A protein surface that mixes hydrophobic side chains, charged groups and exposed backbone poses a problem of matching. A binder must cover the nonpolar parts while offering partners to the polar groups it takes away from water. One such surface, built from helices, strands and loops, lies on the 3'-5' exonuclease domain of Bacillus subtilis DNA polymerase I. The binder here is a nanobody, numbered sequentially rather than by an antibody scheme.

Target sequence: DINVKTVTDVTSDILVSPSAFVVEQIGDNYHEEPILGFSIVNETGAYFIPKDIAVESEVFKEWVENDEQKKWVFDSKRAVVALRWQGIELKGAEFDTLLAAYIINPGNSYDDVASVAKDYGLHIVSSDESVYGKGAKRAVPSEDVLSEHLGRKALAIQSLREKLVQELE

Starting nanobody: AVQLQASGGGFVQPGGSLRLSCAASGFSASNLDVGWFRQAPGKEREFVSAIRSVGGSTYYADSVKGRFTISRDNSKNTVYLQMNSLRAEDTATYYCAAGLLFPSSNRLFVFYWGQGTQVTVSS

Predicted starting complex, target first:
């Protein structure tokens, strides 16, 4: 259903503002876990950017570091730390899905984008656990599975932002 | 499980009217953007109309503006497409879809497709 394009060369035409932006790691210790890849969703399309393509791209770095290029994320603290290990300073993260969800429902515990989405009747993205597994069985899936999952996470962030902003006002 | 049930197609003469229905189950039709696409034989599926989940704004392809009206009835969990002033070129299989609409490009990222309903406009 979702046409997620795998990016082989990062160009400015896919890097627009605002974008839902996923910086993917697996595991809970974001200070130690490597980035698996990225996803960007905006009016131009849904994209998966392999880690090496992204971190080696000056175009990608300039976009991420430009505070006029707005990003919508889930757990901005995790994204900032992960990108800093790559020498990239995330700016313009103007909306954090996790933070917004906690402001609205402070008693809830949210593990991933899917858990927030479920609360809003959005069943468009699988849980991280169902995709990656749990504990010792946790594994990085094939690129096709990873790209679909990240694209769906980014699309969910896009949809949730509208709903969460409406409730915060 | 999520389902979209499209109905209301049929045979109609040029200038006539039809109302298509897209009944949703397994989710609230107010939680996703819902739209209609159509596909004539030998042609690619094309966007017709959509209604936003937030705010209820409506969007139309240029070819149907002023003739088609999309609406939502939350009490019936159903989205409608009222098609007036039908023309032979409106003949197609019509599909409803739910997903996320980017209005500036009329791009609907489709999460769920309904089965099609045939609309035939002929003398």
């Amino acid at each position: 259903d979702i046409n997620v394009k795998t990016v082989t060369d990062v160009t400015s035409d896919i890097l627009v503002s605002p974008s839902a932006f996923v910086v993917e790691q697996i595991g809970d210790n974001y200070h130690e876990e490597p980035i698996l890849g990225f996803s960007i969703v905006n009016e131009t399309g849904a994209y998966f950017i392999p880690k090496d393509i992204a971190v080696e791209s000056e175009v990608f770095k300039e976009w991420v570091e430009n505070d006029e290029q707005k990003k919508w994320v889930f757990d901005s603290k995790r994204a900032v730390v992960a990108l800093r290990w790559q020498g990239i300073e995330l700016k313009g993260a103007e909306f954090d899905t996790l933070l917004a969800a906690y402001i609205i429902n402070p008693g809830n515990s949210y593990d991933d984008v899917a858990s927030v989405a479920k609360d809003y009747g959005l069943h468009i993205v699988s849980s991280d656990e169902s995709v990656y597994g749990k504990g010792a069985k946790r594994a990085v899936p094939s690129e096709d599975v990873l790209s679909e999952h990240l694209g769906r996470k980014a699309l969910a962030i896009q949809s949730l932002r509208e709903k969460l902003v409406q409730e915060l006002e | 499980a999520v389902q979209l049930q499209a109905s209301g197609g049929g045979f109609v003469q040029p200038g006539g009217s039809l109302r298509l229905s897209c009944a949703a189950s397994g989710f609230s039709a107010s939680n996703l953007d819902v739209g209609w696409f159509r596909q004539a034989p030998g042609k690619e599926r094309e966007f017709v109309s959509a209604i936003r989940s937030v705010g209820g704004s409506t969007y139309y392809a240029d070819s149907v503006k002023g003739r088609f009206t999309i609406s939502r009835d939350n009490s019936k969990n159903t989205v409608y497409l009222q098609m007036n002033s039908l023309r032979a070129e409106d003949t197609a299989t019509y599909y409803c879809a739910a997903g996320l609409l980017f209005p500036s490009s009329n791009r609907l990222f489709v999460f769920y497709w309904g089965q099609g309903t045939q609309v035939t406009v002929s003398s």

All structures and outcomes below are computed predictions, plausible but untested by experiment. Each mutant is compared with the parent, meaning the best design so far.

The first mutant combines R52N in CDR2 with F111I in CDR3 and is predicted to bind much more weakly. In the parent, Arg52 forms a salt bridge with target Glu162, and Phe111 lies against target Ile2, Ile124 and Leu155. Asparagine cannot supply the charge, and isoleucine offers less surface. The mutant has no reliable pose, and the blame cannot be divided between its mutations.

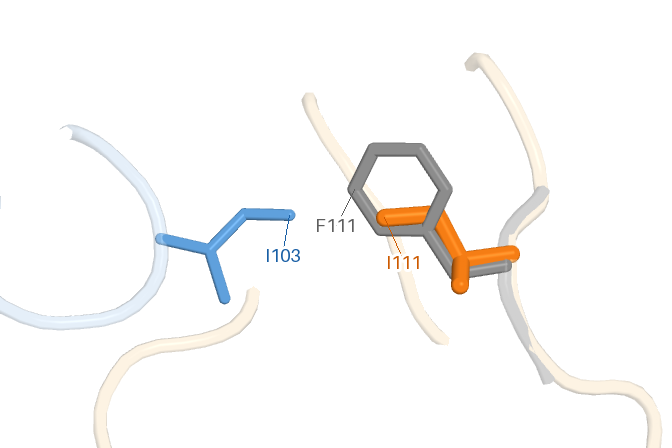
F111I near target Ile103, with the parent overlaid on the new pose; the old side chain is gray, the new one orange and the target blue. These views use one predicted model apiece and draw its polar contacts as dashes; the text goes by what most predictions agree on, which may be fewer bonds.

Pairing N31E in CDR1 with L100T in CDR3 weakens predicted binding. The parent's Asn31 hydrogen-bonds to target Lys163 through its backbone, which glutamate could also do, while Leu100 covers target Leu155, Gln158 and Ser159. The added charge or the more polar threonine may be responsible, but the mutant's placement is too uncertain to tell.

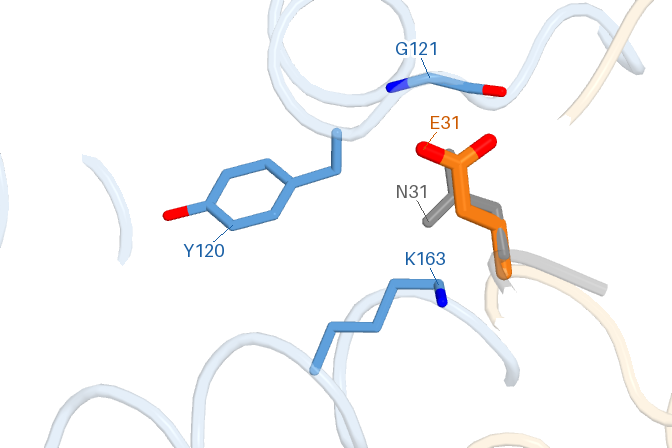
N31E beside target Tyr120, Gly121 and Lys163.

With S104H and R107N, both in CDR3, the nanobody is predicted to bind far more weakly. Ser104 hydrogen-bonds to target Glu43, whereas Arg107 only grazes that residue and the neighbouring Thr44. A bulky imidazole may not fit where the small hydroxyl does, although no dependable pose confirms this.

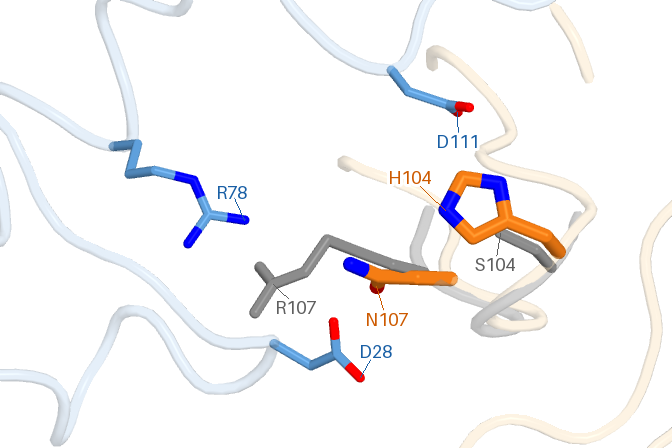
S104H and R107N with target Asp28, Arg78 and Asp111, the parent overlaid on the new pose.

The CDR3 mutations V110D and Y112I together give weaker predicted binding. Val110 makes only glancing contact with target Asp1 and Ile2, and Tyr112 hydrogen-bonds to the backbone of target His123. The new contacts are unresolved, but aspartate could bring like charges together, and an isoleucine side chain cannot form hydrogen bonds.

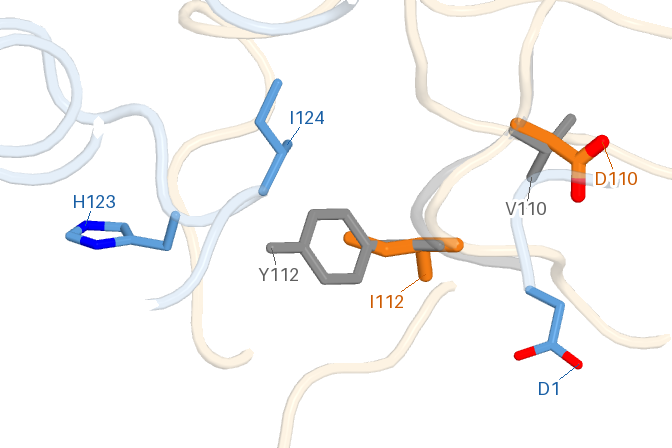
V110D and Y112I with target Asp1, His123 and Ile124.

Y112N alone is also predicted to bind more weakly. Asparagine can hydrogen-bond but is much shorter than tyrosine, so it may fail to reach the backbone of target His123. This remains an inference, since the model cannot place the mutant with confidence.

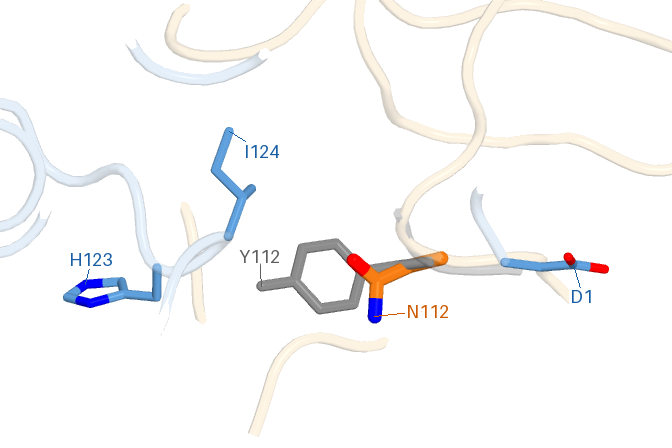
Y112N with target Asp1, His123 and Ile124.

When S104H is combined with F111M, the mutant is predicted to bind more weakly. It gives up both the serine that bonds to target Glu43 and the ring that meets target Ile2, Ile124 and Leu155, and no clear pose emerges. Both mutants carrying His104 fare poorly, which casts suspicion on it without isolating its effect.

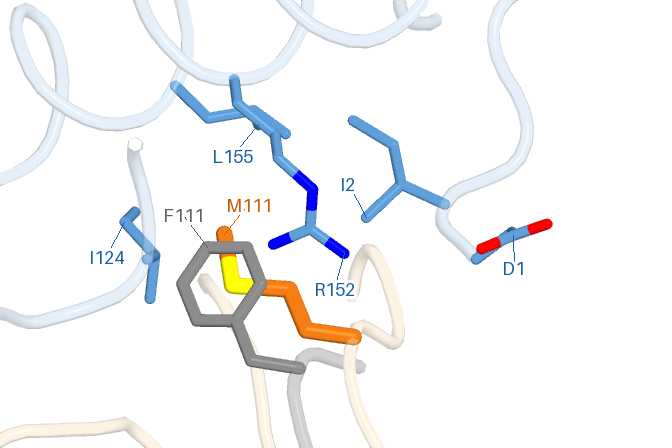
F111M among target Asp1, Ile2, Ile124, Arg152 and Leu155.

The single mutation R107V lowers predicted affinity. The slight contact of Arg107 with target Glu43 and Thr44 hardly explains this, and the valine's position is uncertain. Longer-range attraction between the arginine and the glutamate is one possibility. The starting nanobody remains the parent.

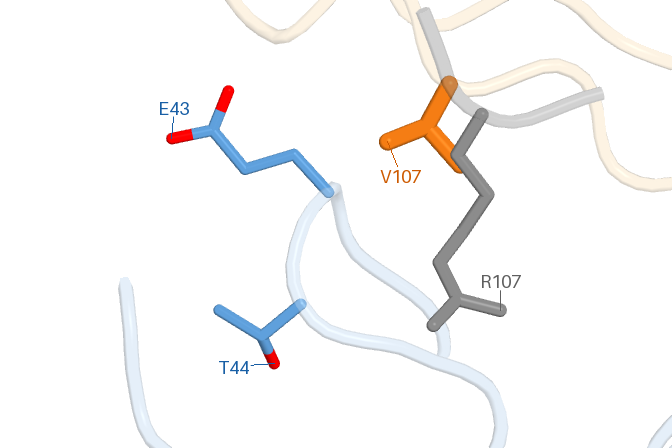
R107V beside target Glu43 and Thr44.

A mutant carrying L100V and F111I is predicted to bind much more tightly and becomes the parent. Val100 keeps target Leu155 and Gln158 but releases Ser159, and Ile111 retains only target Ile124. Elsewhere, Asn31 gains packing and a hydrogen bond at the backbone of target Gly121, and Val54 reaches target Lys163, while Tyr112 loses its bond to target His123.

Smaller hydrophobic side chains may let the other loops settle closer, although neither mutation can be credited alone. Because F111I is acceptable here, R52N becomes the likelier cause of the first mutant's loss.

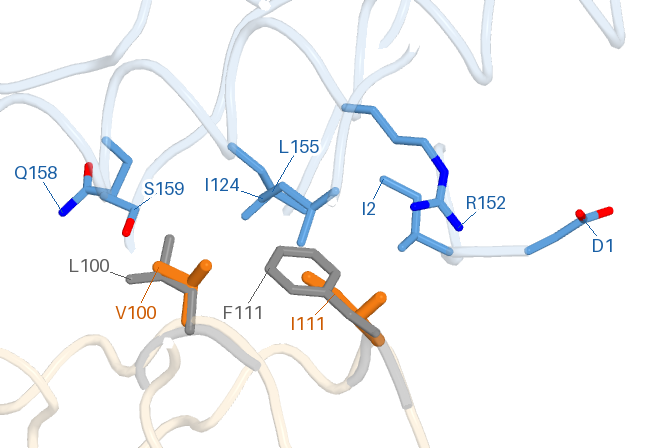
L100V and F111I with target Asp1, Ile2, Ile124, Arg152, Leu155, Gln158 and Ser159.

Adding F102L and F109I in CDR3 tightens predicted binding, and both are carried forward. Phe102 spans target Val41, Asn42, Glu43 and Gln158, whereas Leu102 touches Glu43 and Gly45. Ile109 keeps target Ile2 and Leu155 but gives up Asn3, Gly45 and Ala46. Nearby, Val100 regains target Ser159 and Pro103 meets target Asn42. However, Ser104 loses its hydrogen bond, and binder Asp33 approaches the like charge of target Glu162. These mixed changes do not readily explain the gain.

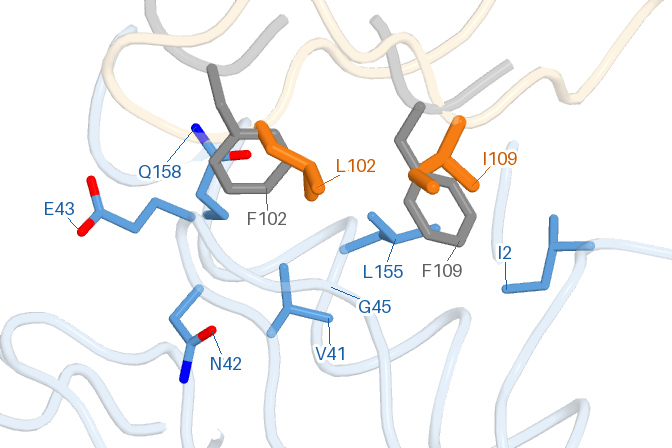
F102L and F109I with target Ile2, Val41, Asn42, Glu43, Gly45, Leu155 and Gln158.

N31T leaves predicted binding about the same. Like asparagine, threonine rests on target Gly121, hydrogen-bonds to its backbone, and uses its own backbone to bond to target Lys163. Either small polar residue appears to serve, and the parent keeps Asn31.

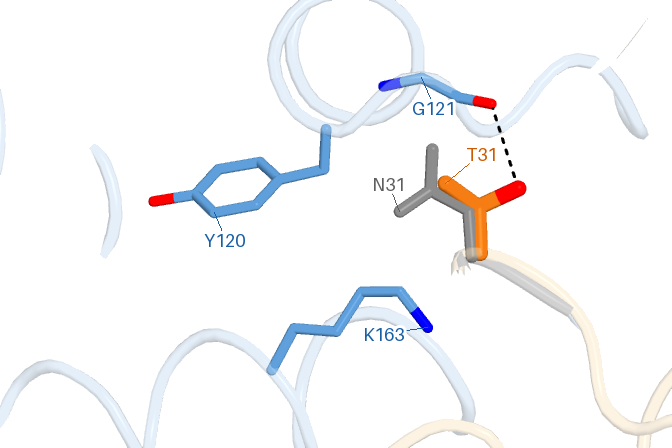
N31T beside target Tyr120, Gly121 and Lys163.

The I109Y mutant is predicted to bind more weakly and is set aside. Tyrosine keeps target Leu155, trades Ile2 for Asn3 and Ala46, and hydrogen-bonds to the Asn3 backbone. Binder Pro103 gains target Glu43, while Val100 loses target Ser159. In this setting, the new bond may not repay the cost of desolvating a hydroxyl and adjusting the loop.

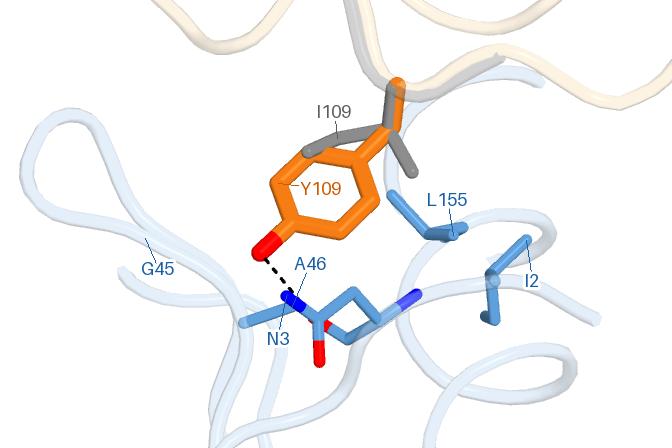
I109Y with target Ile2, Asn3, Gly45, Ala46 and Leu155.

V54Q in CDR2 and V100W in CDR3 yield a mutant predicted to bind far more weakly. The parent's Val54 lies against target Glu162, Lys163 and Gln166, and Val100 against target Leu155 and Ser159. An indole may be too large to sit against this helical face, but the new pose is uncertain, and the glutamine may share the blame.

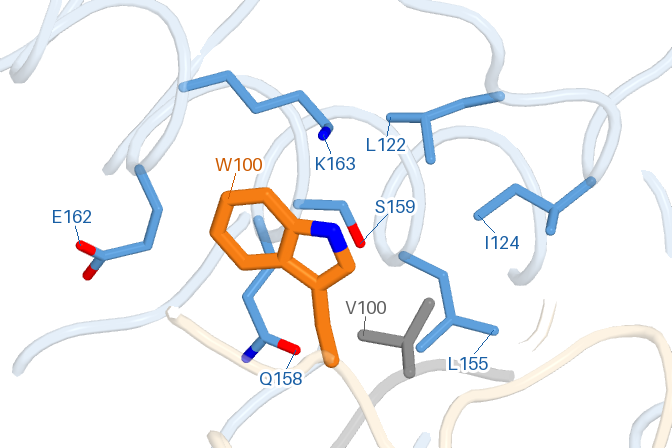
V100W with target Leu122, Ile124, Leu155, Gln158, Ser159, Glu162 and Lys163.

The reversion L102F is predicted to bind more tightly and is kept. The ring again spans target Val41, Asn42, Glu43 and Gln158, apparently bridging strand and helix better than leucine does. Ser104 recovers its bond to target Glu43, Arg107 meets target Thr44, and Ile109 meets target Gly45, although Val100 and Pro103 lose some packing. The earlier gain from F102L with F109I therefore seems to belong to F109I.

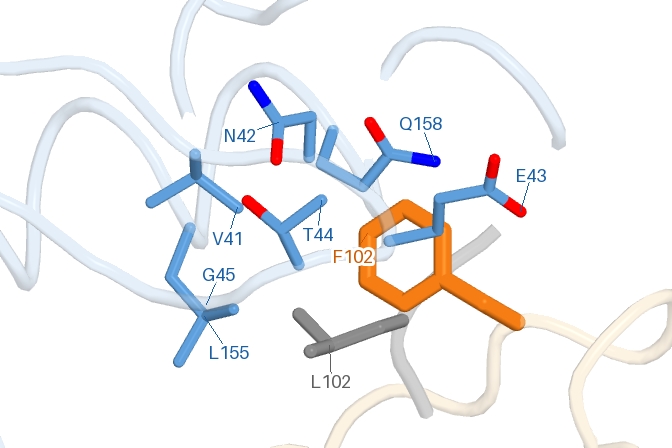
L102F with target Val41, Asn42, Glu43, Thr44, Gly45, Leu155 and Gln158.

With L32Y in CDR1 and I109Y, the nanobody is predicted to bind more tightly, and both mutations are kept. Leu32 touches target Leu122 and Ile124, whereas Tyr32 keeps Leu122 and hydrogen-bonds to the backbone of target His123. Tyr109 retains the isoleucine's contacts with target Gly45 and Leu155, adds Ala46, and this time bonds to the backbone of Ala46 rather than Asn3. Val100 regains target Ser159, while Asn31 loses its bond to target Gly121, and Arg107 and Ile111 shed some packing.

Since I109Y alone weakens predicted binding in the earlier parent, either Tyr32 outweighs its cost, or Tyr109 fits better in the company of Tyr32 and Phe102. No mutant separates these explanations.

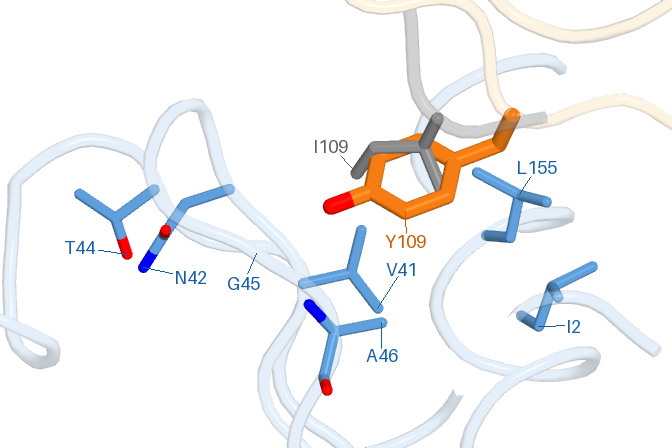
I109Y with target Ile2, Val41, Asn42, Thr44, Gly45, Ala46 and Leu155.

This last mutant is the best design overall. It differs from the starting nanobody by L32Y, L100V, F109Y and F111I, and is predicted to bind far more tightly, through a confidently modelled interface.

Final nanobody: AVQLQASGGGFVQPGGSLRLSCAASGFSASNYDVGWFRQAPGKEREFVSAIRSVGGSTYYADSVKGRFTISRDNSKNTVYLQMNSLRAEDTATYYCAAGVLFPSSNRLYVIYWGQGTQVTVSS

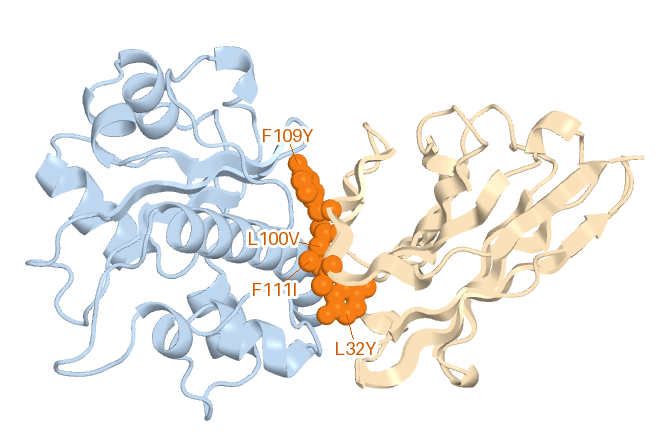
The final complex, with the target pale blue, the nanobody pale orange and the side chains that differ from the start as orange spheres.

The predictions favor a binder whose CDR3 covers the surface around target Leu155 and Ile124 with compact hydrophobic residues at 100 and 111 and a phenylalanine at 102. Position 109 takes isoleucine, or tyrosine when Tyr32 and Phe102 are also present. Around this core, they favor polar partners: Arg52 for target Glu162, Ser104 and Ser105 for target Glu43, and Arg107, Tyr32 and a small neutral residue at 31 for exposed target backbone.

The same predictions argue against valine at 107 and, at least in the starting nanobody, against replacing Tyr112. Less firmly, because these mutations appear only in pairs, they disfavor tryptophan or threonine at 100, histidine at 104, acidic residues at 31 or 110, and loss of the charge at 52.